Antibody design against an acylphosphatase

The site on Rhodococcus jostii acylphosphatase posed a mixed chemical problem. A glycine-rich loop, offering mostly polar backbone, lay between an exposed phenylalanine and a helix bearing tryptophans and arginines. An antibody Fv had to cover the greasy surfaces while compensating polar groups for the water they lost.

The target sequence was: MERMTAWVHGFVQGVGFRWWTRARALELGLVGYAANQKDGRVLVIAEGPRDKLETLLTLLRSGDTPGAVDLVVEQWDSARGDLTGFVER

The starting Fv was: VH: EVQLLESGGGLVQPGGSLRLSCAASGFTFSDYPMSWVRQAPGKGLEWVSSINQDGSYIYYADSVKGRFTISRDNSKNTLYLQMNSLRAEDTAVYYCARHAGSDYDSNNGFDVWGQGTTVTVSS VL: QAVLTQPASLSASPGASASLTCTLRSGISVGRKIIYWYQQKPGSPPQYLLRYLSDDFKQQGSGVPSRFSGSKDASANAGILLISGLQSEDEADYYCMIYHGKDAVFGGGTKLTVL

Predicted structure:
């Protein structure tokens, strides 16, 4: 069980990006959240099996997202285990 | 009442320029990403350009890139489209459209549209 | 090749159902895309109807009657707008839209006639 922190840069607020990300994360059995940042980015925090987290990261970079993604910057850590479900924040 | 009102359309010769404006009211304009969408006479919808809340992310359709510039003035609640090097194929009604901006909003499409302003590019 | 293809016209009787298709170009999977639907009546701007990703992730536009619904046909690589219980006021042009790459892309539109 690992934790991915992903910073999503682009036209990603007000376009359904967090809603879409939640749908994909739940289909993968991941827990965490997607949160709009004041600087226009979206922060994605996800915990689960590494292979499922890598699938989510691939989806965020896929060109299938709502809006337009310029860059995704990710960081990997051990899971904290303090998250339930996947929510929009 | 939430409203968008476009202005600045008109008749212009090929190679000319126009600046379109879209005045927003009834909502906090700076919280919402905005777009321009156009419709040629008797034709379908074509996305033109999008701008996020503070202007840090701007995107153009390939057909207008390098000729059109989207901008916004959040202190005046106004969206702009500067159109240069106009061509006959730019003839259309130009709509300003608001993206849904709420964190939990069920409406994530273009949820508010203006009535449009007509641009005619003709010799 | 067009990213989205819609039939140019469709006719149906009052009280019947109409099924409007939006076919994605080969190489773009409908399963991964949110399909947005818009209605436009003559002389008016478009209005947002709904979006559909899956049966668990779909959303009706504000004030849009429940007789409008979205679905997908994965074998046809298409989004579908279903309008049941057709009324005369449903006569309009209907556009689908997806985000693709860095663009918002509309279909060519379907003119629905209720007769």
């Amino acid at each position: 069980m690992e934790r991915m922190t992903a910073w999503v840069h682009g036209f990603v607020q007000g376009v359904g990006f967090r809603w879409w990300t939640r749908a994909r994360a739940l289909e993968l059995g991941l827990v965490g959240y997607a949160a709009n940042q004041k600087d226009g980015r979206v922060l994605v925090i996800a915990e689960g099996p590494r292979d499922k987290l890598e699938t989510l990261l691939t989806l965020l970079r896929s060109g299938d997202t709502p809006g337009a993604v310029d860059l995704v910057v990710e960081q990997w850590d051990s899971a904290r285990g303090d998250l339930t479900g996947f929510v929009e924040r | 009442e939430v409203q968008l009102l476009e202005s600045g359309g008109g008749l212009v010769q090929p190679g000319g320029s126009l600046r379109l404006s879209c005045a927003a009211s009834g909502f906090t304009f700076s919280d919402y990403p905005m777009s321009w969408v156009r419709q040629a006479p008797g034709k379908g919808l074509e996305w033109v350009s999008s701008i996020n809340q503070d202007g840090s992310y701007i995107y153009y359709a390939d057909s207008v890139k390098g000729r059109f510039t989207i901008s916004r003035d959040n202190s005046k609640n106004t969206l702009y489209l500067q159109m240069n090097s106009l061509r006959a194929e730019d003839t259309a009604v130009y709509y300003c459209a608001r993206h849904a901006g709420s964190d939990y909003d069920s409406n994530n499409g273009f949820d508010v549209w203006g009535q449009g302003t007509t641009v005619t590019v003709s010799s | 090749q067009a990213v989205l293809t819609q039939p140019a016209s469709l006719s149906a009787s009052p009280g019947a159902s109409a099924s409007l298709t939006c076919t994605l170009r080969s190489g773009i999977s409908v399963g991964r895309k949110i399909i947005y639907w818009y209605q436009q009546k003559p002389g008016s701007p478009p209005q947002y109807l709904l979006r559909y990703l899956s049966d668990d992730f779909k959303q009706q536009g504000s004030g849009v009657p429940s007789r409008f619904s979205g679905s997908k046909d994965a074998s046809a690589n298409a989004g579908i707008l279903l309008i049941s219980g057709l009324q005369s006021e449903d006569e309009a042009d209907y556009y689908c839209m997806i985000y693709h790459g860095k663009d918002a892309v509309f279909g060519g539109g379907t003119k629905l006639t209720v007769l």

Nothing here was measured in an experiment; all structures and binding effects were computed predictions. Numbering ran sequentially along each chain, without an antibody scheme. Below, binder residues carry VH or VL, and all others belong to the target. The parent sequence means the best design at the time of each trial.

At the start, CDR-H2 gathered around the target's F11, and CDR-H3 reached R18. The VL loops covered W19 and W20 on the helix, along with V15 and P66.

1. VL F57Q was predicted to be harmful. In CDR-L2, the phenylalanine had rested on W19, A23 and L26 of the target helix. Glutamine kept the first two contacts and hydrogen-bonded to R22, but lost L26. The polar bond apparently did not repay the loss of a broad nonpolar face.

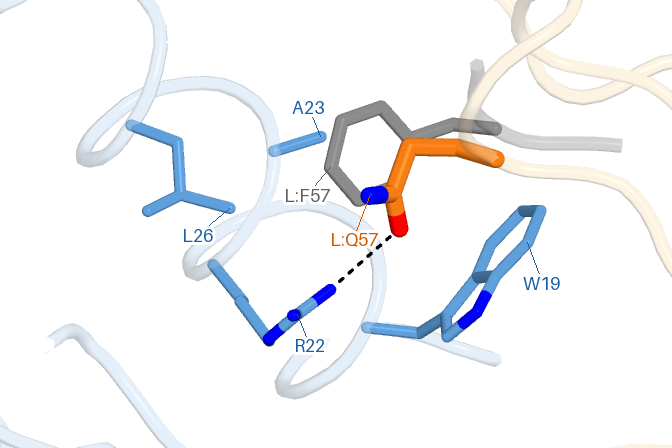
VL F57Q is shown beside W19, R22, A23 and L26, with the old side chain gray, the new one orange and target residues blue. These views use one predicted model apiece and draw its polar contacts as dashes; the description keeps to bonds found in a majority of the models.

2. VH Y57Q with VL K58M was predicted to be tolerated, and the parent sequence stayed. The CDR-H2 tyrosine had lain against H9 and G10, whereas glutamine kept only G10. Lysine and methionine at VL 58 both merely grazed W19, suggesting that neither position bore much load at this stage.

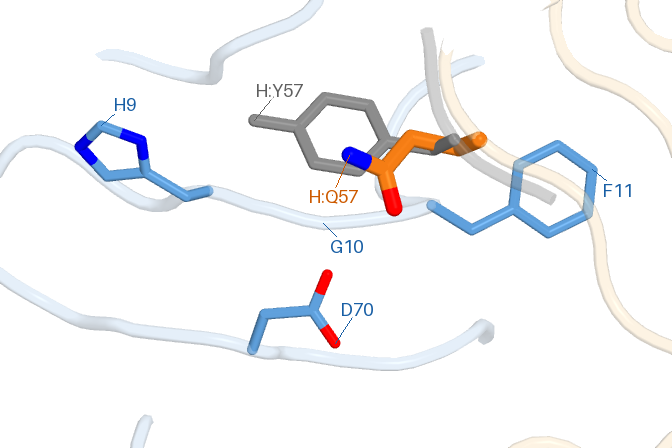
VH Y57Q is shown with target H9, G10, F11 and D70.

3. VH I51M left the modelled interaction about the same and was not kept. Both hydrophobic side chains only brushed F11, so this CDR-H2 position probably had little direct role.

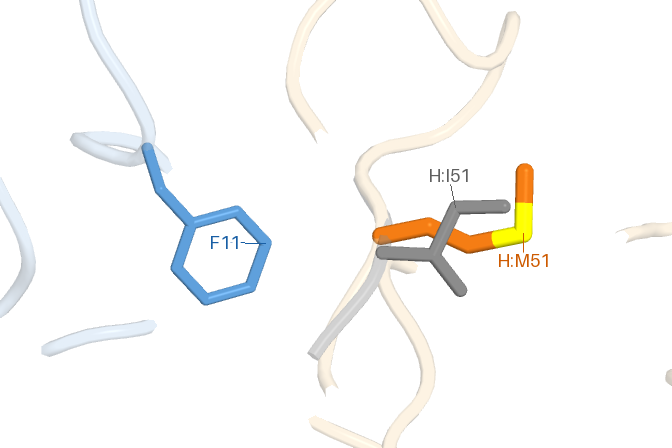
VH I51M is shown near target F11.

4. VL R32K with VL Y99R weakened the modelled interaction. In CDR-L1, lysine preserved the backbone hydrogen bond to W20 but lost the salt bridge to D64 and the contact with L59. In CDR-L3, tyrosine had covered V15, P66 and G67; arginine gave up G67 and bonded to the V15 backbone. Either edit could have been responsible.

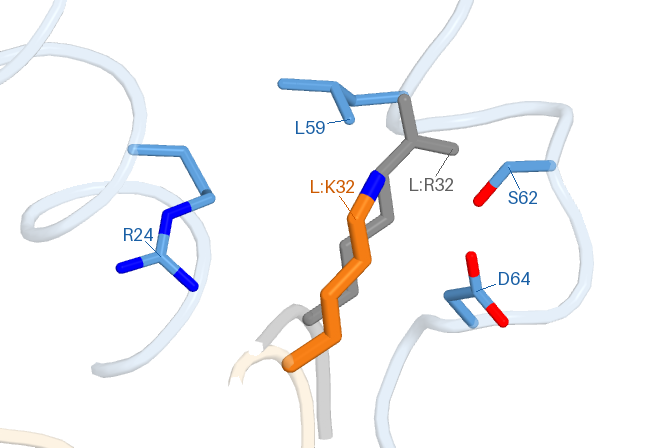
VL R32K is shown with target R24, L59, S62 and D64.

5. VH P33Y, VH Y59M, VH A100Y and VH G101L made binding less likely, by the model. The proline and tyrosine had both pressed against F11, and their replacements largely left it. The enlarged CDR-H3 residues found no lasting partner. The pose shifted, and VH S50 and VH N52 also lost F11, suggesting that its enclosure had come apart.

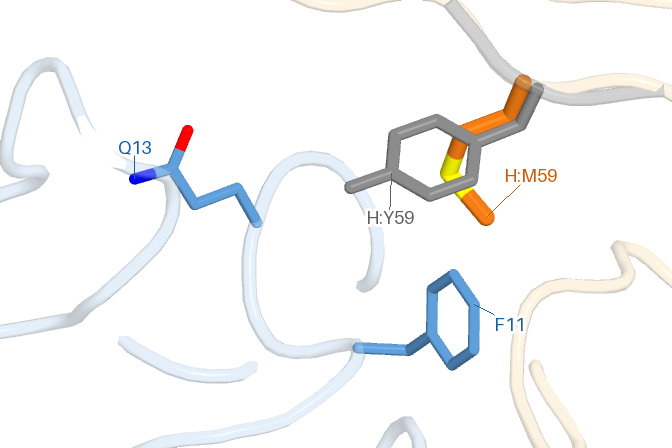
VH Y59M is shown near target F11 and Q13, with the old binder laid onto the new pose.

6. VH N108Y with VL Y99R was predicted to be very damaging. The CDR-H3 asparagine had skirted G14, V15 and G16, while tyrosine there made no stable contact. The arginine bonded to the G67 backbone but lost V15. Bulk beside the loop and charge on a nonpolar patch were both plausible costs.

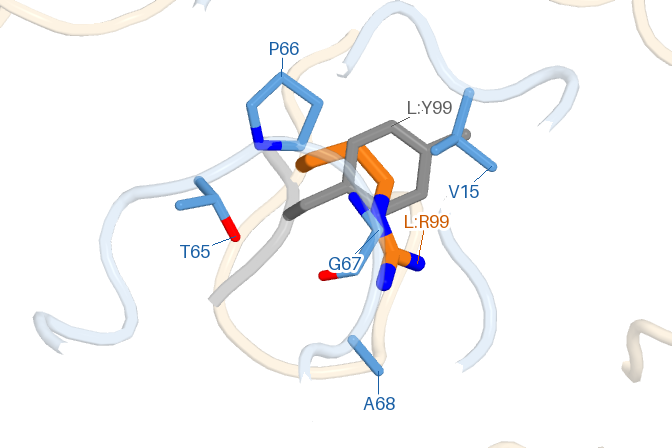
VL Y99R is shown with target V15, P66 and G67.

7. VL F57N with VL Y99F was probably harmful, by the model. Asparagine bonded to R22 but abandoned A23 and L26, much as glutamine had uncovered part of the helix earlier. The new phenylalanine retained V15 and P66 but not G67. Its own effect could not be separated out.

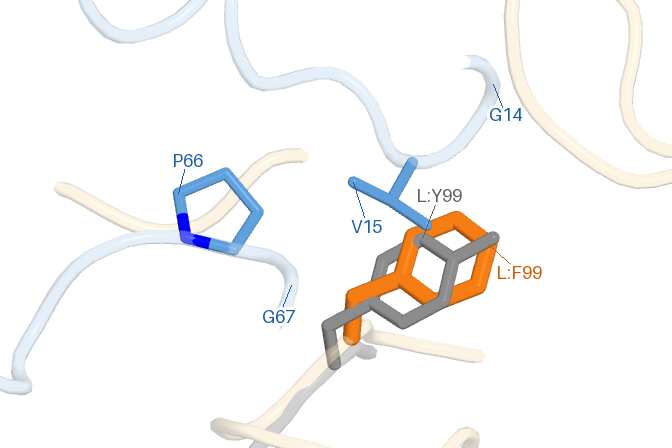
VL Y99F is shown near target V15 and P66, with the old binder laid onto the new pose.

8. VH Y57N, VH S102W, VL R51W and VL Y99I made binding far less likely, by the model. The replaced residues had touched H9, G10, W19 and the patch around V15 and P66. No reliable arrangement of the complex emerged, so new contacts could not explain the loss.

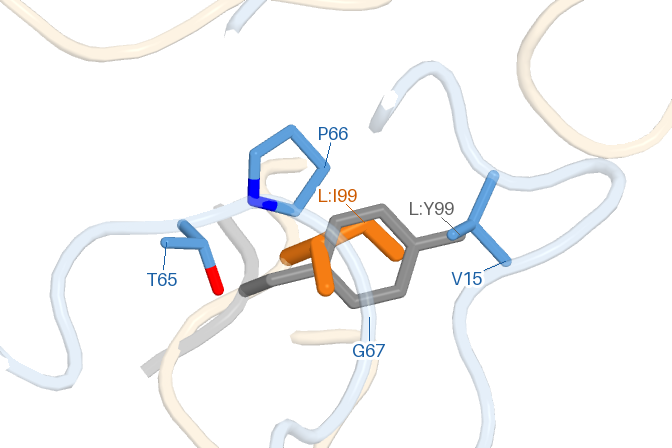
VL Y99I is shown with target V15, T65, P66 and G67.

9. VH H99N, VH G101D, VH N108D and VL Y99F were predicted to be helpful, and all entered the parent sequence. The histidine had leaned on F11, and the other two VH residues had only skimmed the glycine-rich loop. Now VH N99 and VH D101 hydrogen-bonded to the G14 backbone, VH D101 also to N36, and VH D108 to the G16 backbone. VL F99 kept V15 and P66. Short polar side chains seemed suited to a loop whose glycines left its backbone accessible, although no edit earned the credit alone.

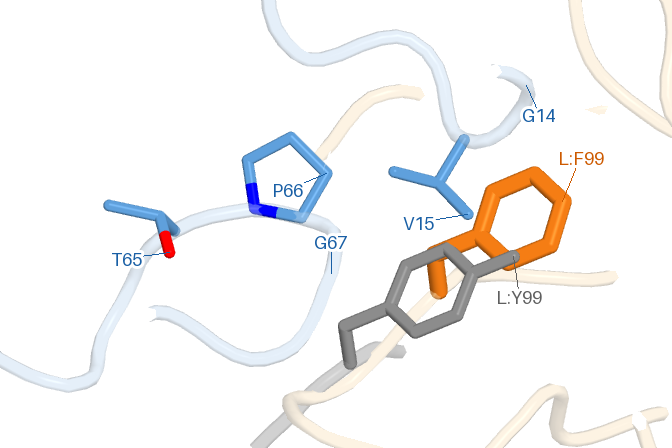
VL Y99F is shown with target G14, V15, P66 and G67.

10. VH D101G, VH D108N, VL F57R and VL G101Q greatly weakened the modelled interaction. The aspartates' bonds to G14 and G16 vanished, and the pose moved. Arginine kept W19 but lost A23 and L26, bringing positive charge close to R22. Glutamine lost the backbone bond that VL G101 had made with G67.

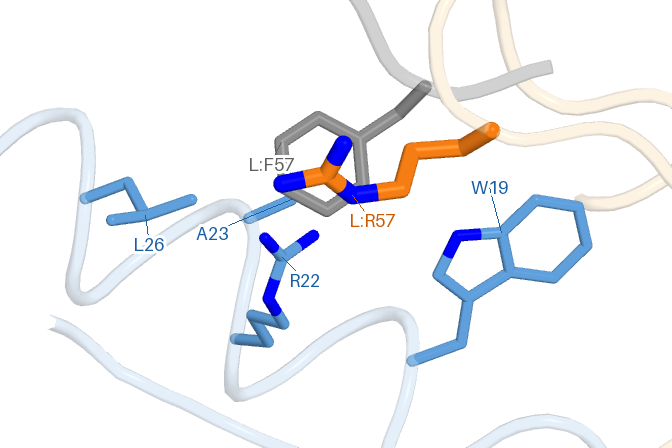
VL F57R is shown with target W19, R22, A23 and L26.

11. VH Y59T with VL F99Y was predicted to be damaging. The CDR-H2 tyrosine had covered F11 and A68, whereas the shorter threonine scarcely reached F11. Restoring the hydroxyl at VL 99 kept P66 but lost V15. Both edits reduced nonpolar contact, a likely reason for the decline.

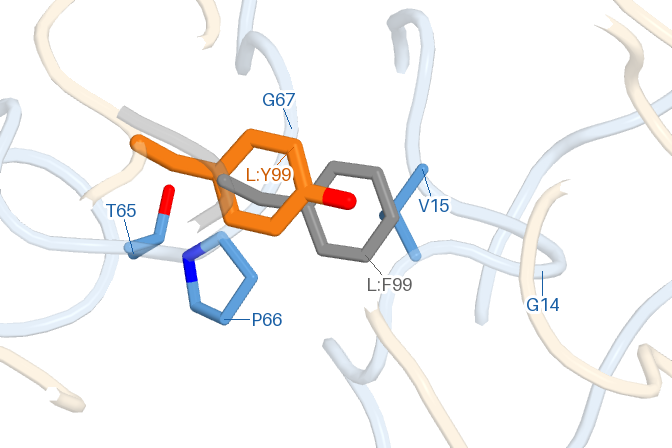
VL F99Y is shown with target G14, V15, P66 and G67.

12. VH S106G with VL S29N was predicted to be advantageous, and both were carried forward. Neither position held a steady contact before or after, and VH D101 lost its bond to N36. The contacts did not explain the gain; altered loop conformation was one possibility.

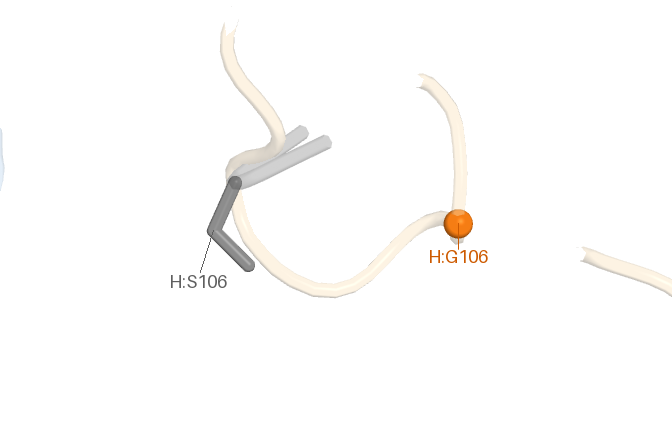
VH S106G is shown with the old binder laid onto the new pose and no target residue close enough to draw.

13. VH D101L made binding less likely, by the model. Aspartate had hydrogen-bonded to the backbone of G14 and G16. Leucine, similar in size but unable to make such bonds with its side chain, lay against Q13 instead. This single edit gave the clearest evidence that the loop favored a polar partner here, presumably to satisfy its backbone amides.

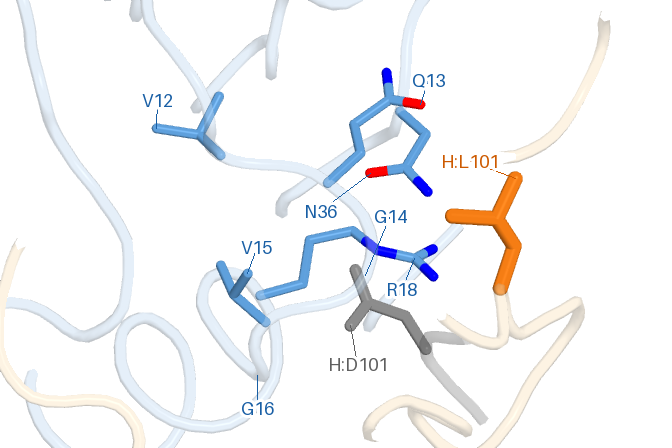
VH D101L is shown with target Q13, G14, G16 and N36.

14. VL F57L with VL F99R was predicted to be very harmful. Leucine retained all four helix contacts, with W19, R22, A23 and L26. Arginine still touched V15 and P66 and added bonds to the G14 and V15 backbone. Those contacts alone did not explain the loss. Burying a charge may have been costly, and CDR-L1 also lost bonds to W20 and D64.

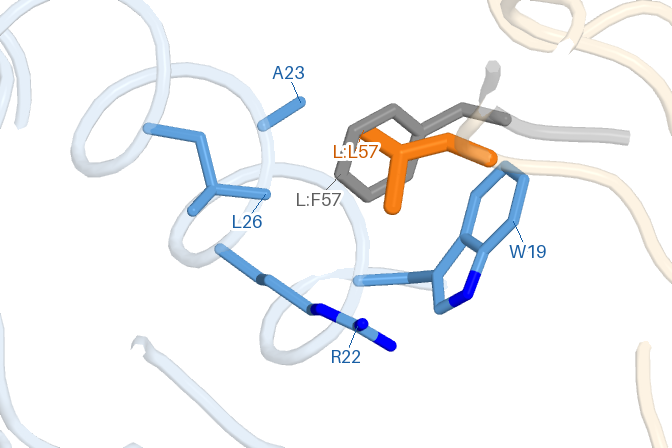
VL F57L is shown with target W19, R22, A23 and L26.

15. VH D101G, VL R32K, VL F99R and VL G101Q made the modelled interaction much weaker. The original residues had held the glycine-rich loop, W20 and the stretch from T65 to G67. With all changed together, the model could not place the antibody with confidence.

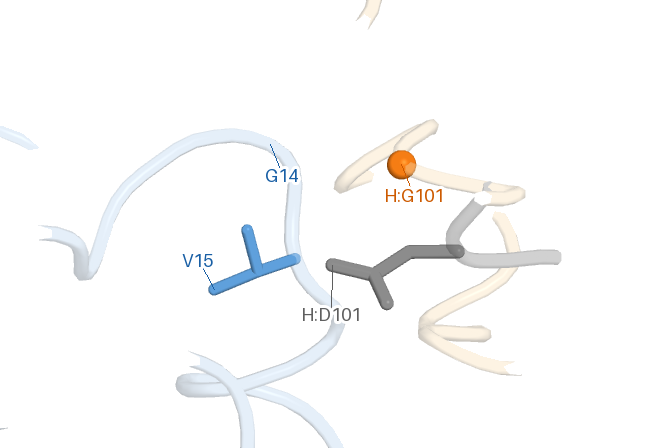
VH D101G is shown near target G14 and V15, with the old binder laid onto the new pose.

16. VH D101G, VH Y104D, VH G106S and VL F99Y were predicted to be harmful. Glycine surrendered the bonds to G14 and G16, and the VL tyrosine traded V15 for G67. VH 104, previously without a steady partner, gained a salt bridge to R18 but approached the like-charged E88. VH 106 remained out of contact. Losing the loop bonds plausibly contributed, as in trial 13.

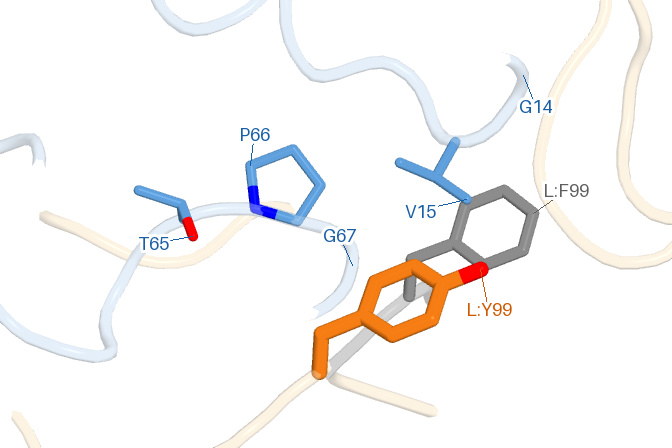
VL F99Y is shown with target V15, T65, P66 and G67.

17. VH Y57G, VH D103G, VL F99R and VL G101R were predicted to be severely damaging. The glycines removed the tyrosine's contacts with G10, F11 and D70 and the aspartate's salt bridge to R18. VL R99 stayed on V15 and P66, while VL R101 exchanged backbone bonds with T65 and G67 for a bond to the G63 backbone. The blame could not be apportioned.

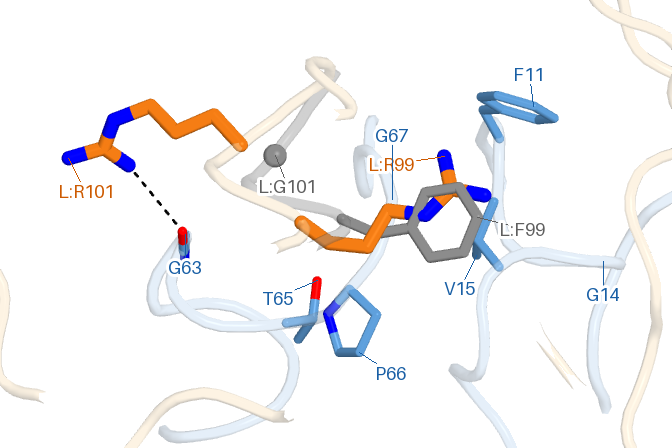
VL F99R and VL G101R are shown with target V15, G63, T65, P66 and G67.

18. VH Y104D strengthened the modelled interaction and joined the parent sequence. Neither residue made a persistent target contact, so contacts offered no explanation. Longer-range attraction to R18 and R22 was conceivable. In trial 16, the accompanying edits had apparently masked or removed this benefit.

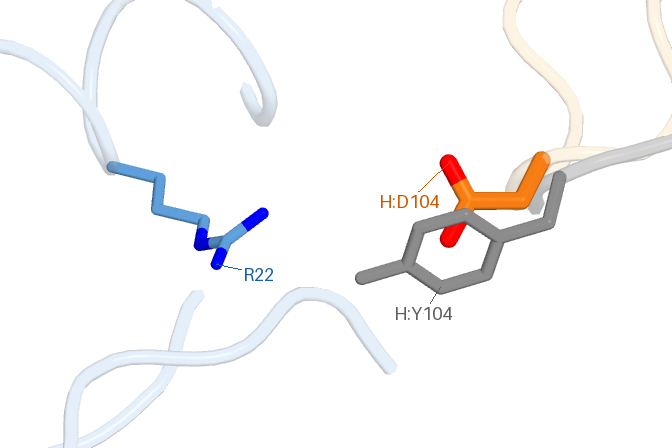
VH Y104D is shown near target R22.

19. VH S102A with VL F99R made binding far less likely, by the model. Serine had only grazed R18, whereas alanine bonded to it through its own backbone. Arginine kept the phenylalanine's contacts with V15 and P66, but CDR-H2 lost contacts with F11 and D70. Charge on the nonpolar patch was again a suspect.

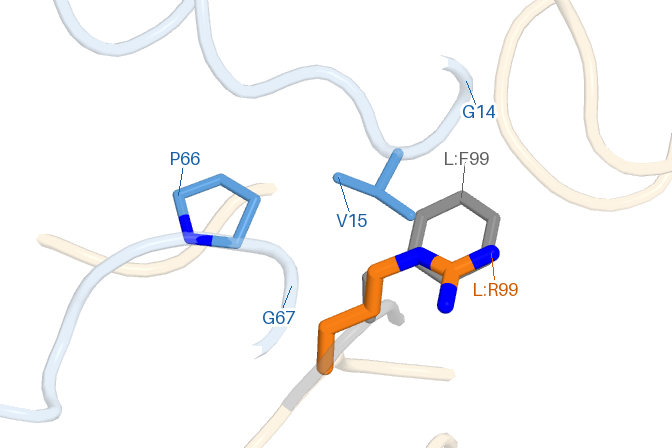
VL F99R is shown with target G14, V15, P66 and G67.

The best design came from trial 18: VH: EVQLLESGGGLVQPGGSLRLSCAASGFTFSDYPMSWVRQAPGKGLEWVSSINQDGSYIYYADSVKGRFTISRDNSKNTLYLQMNSLRAEDTAVYYCARNADSDDDGNDGFDVWGQGTTVTVSS VL: QAVLTQPASLSASPGASASLTCTLRSGINVGRKIIYWYQQKPGSPPQYLLRYLSDDFKQQGSGVPSRFSGSKDASANAGILLISGLQSEDEADYYCMIFHGKDAVFGGGTKLTVL

It carried VH H99N, VH G101D, VH Y104D, VH S106G, VH N108D, VL S29N and VL Y99F. By the model, it was far more likely to bind than the starting Fv, and its interface was confidently predicted.

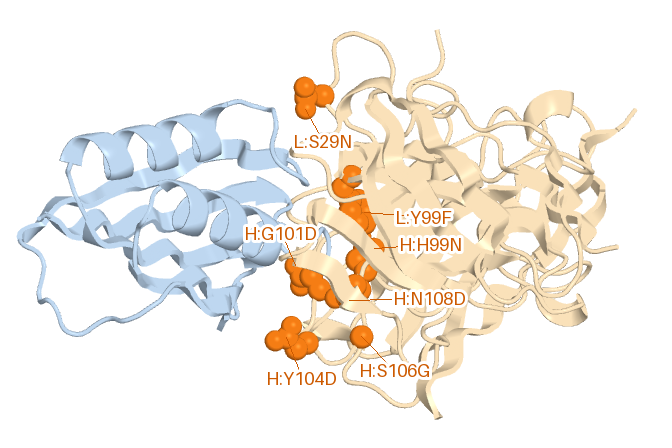
The final complex is shown with the target pale blue, the binder pale orange and side chains changed from the start as orange spheres.

For this target, the predictions favored short polar side chains against the backbone of G14 and G16, most clearly VH D101, with VH N99 and VH D108 supported only as part of a group. They favored aromatic rings on the nonpolar patches: VL F57 on the helix around W19, VL F99 on V15 and P66, and VH Y59 on F11, alongside the compact VH P33, VH S50 and VH N52. The best design also kept salt bridges from VH D103 to R18 and from VL K33 to D64, and glycine at VL 101 for backbone pairing. Aspartate was preferred to tyrosine at VH 104 even without direct contact.

The predictions argued against leucine or glycine at VH 101, polar replacements at VL 57, smaller residues at VH 59 and long side chains at VL 101, although most were tested alongside other edits. Arginine at VL 99 was never tested alone, but every design containing it was predicted to bind less well, even when it added hydrogen bonds.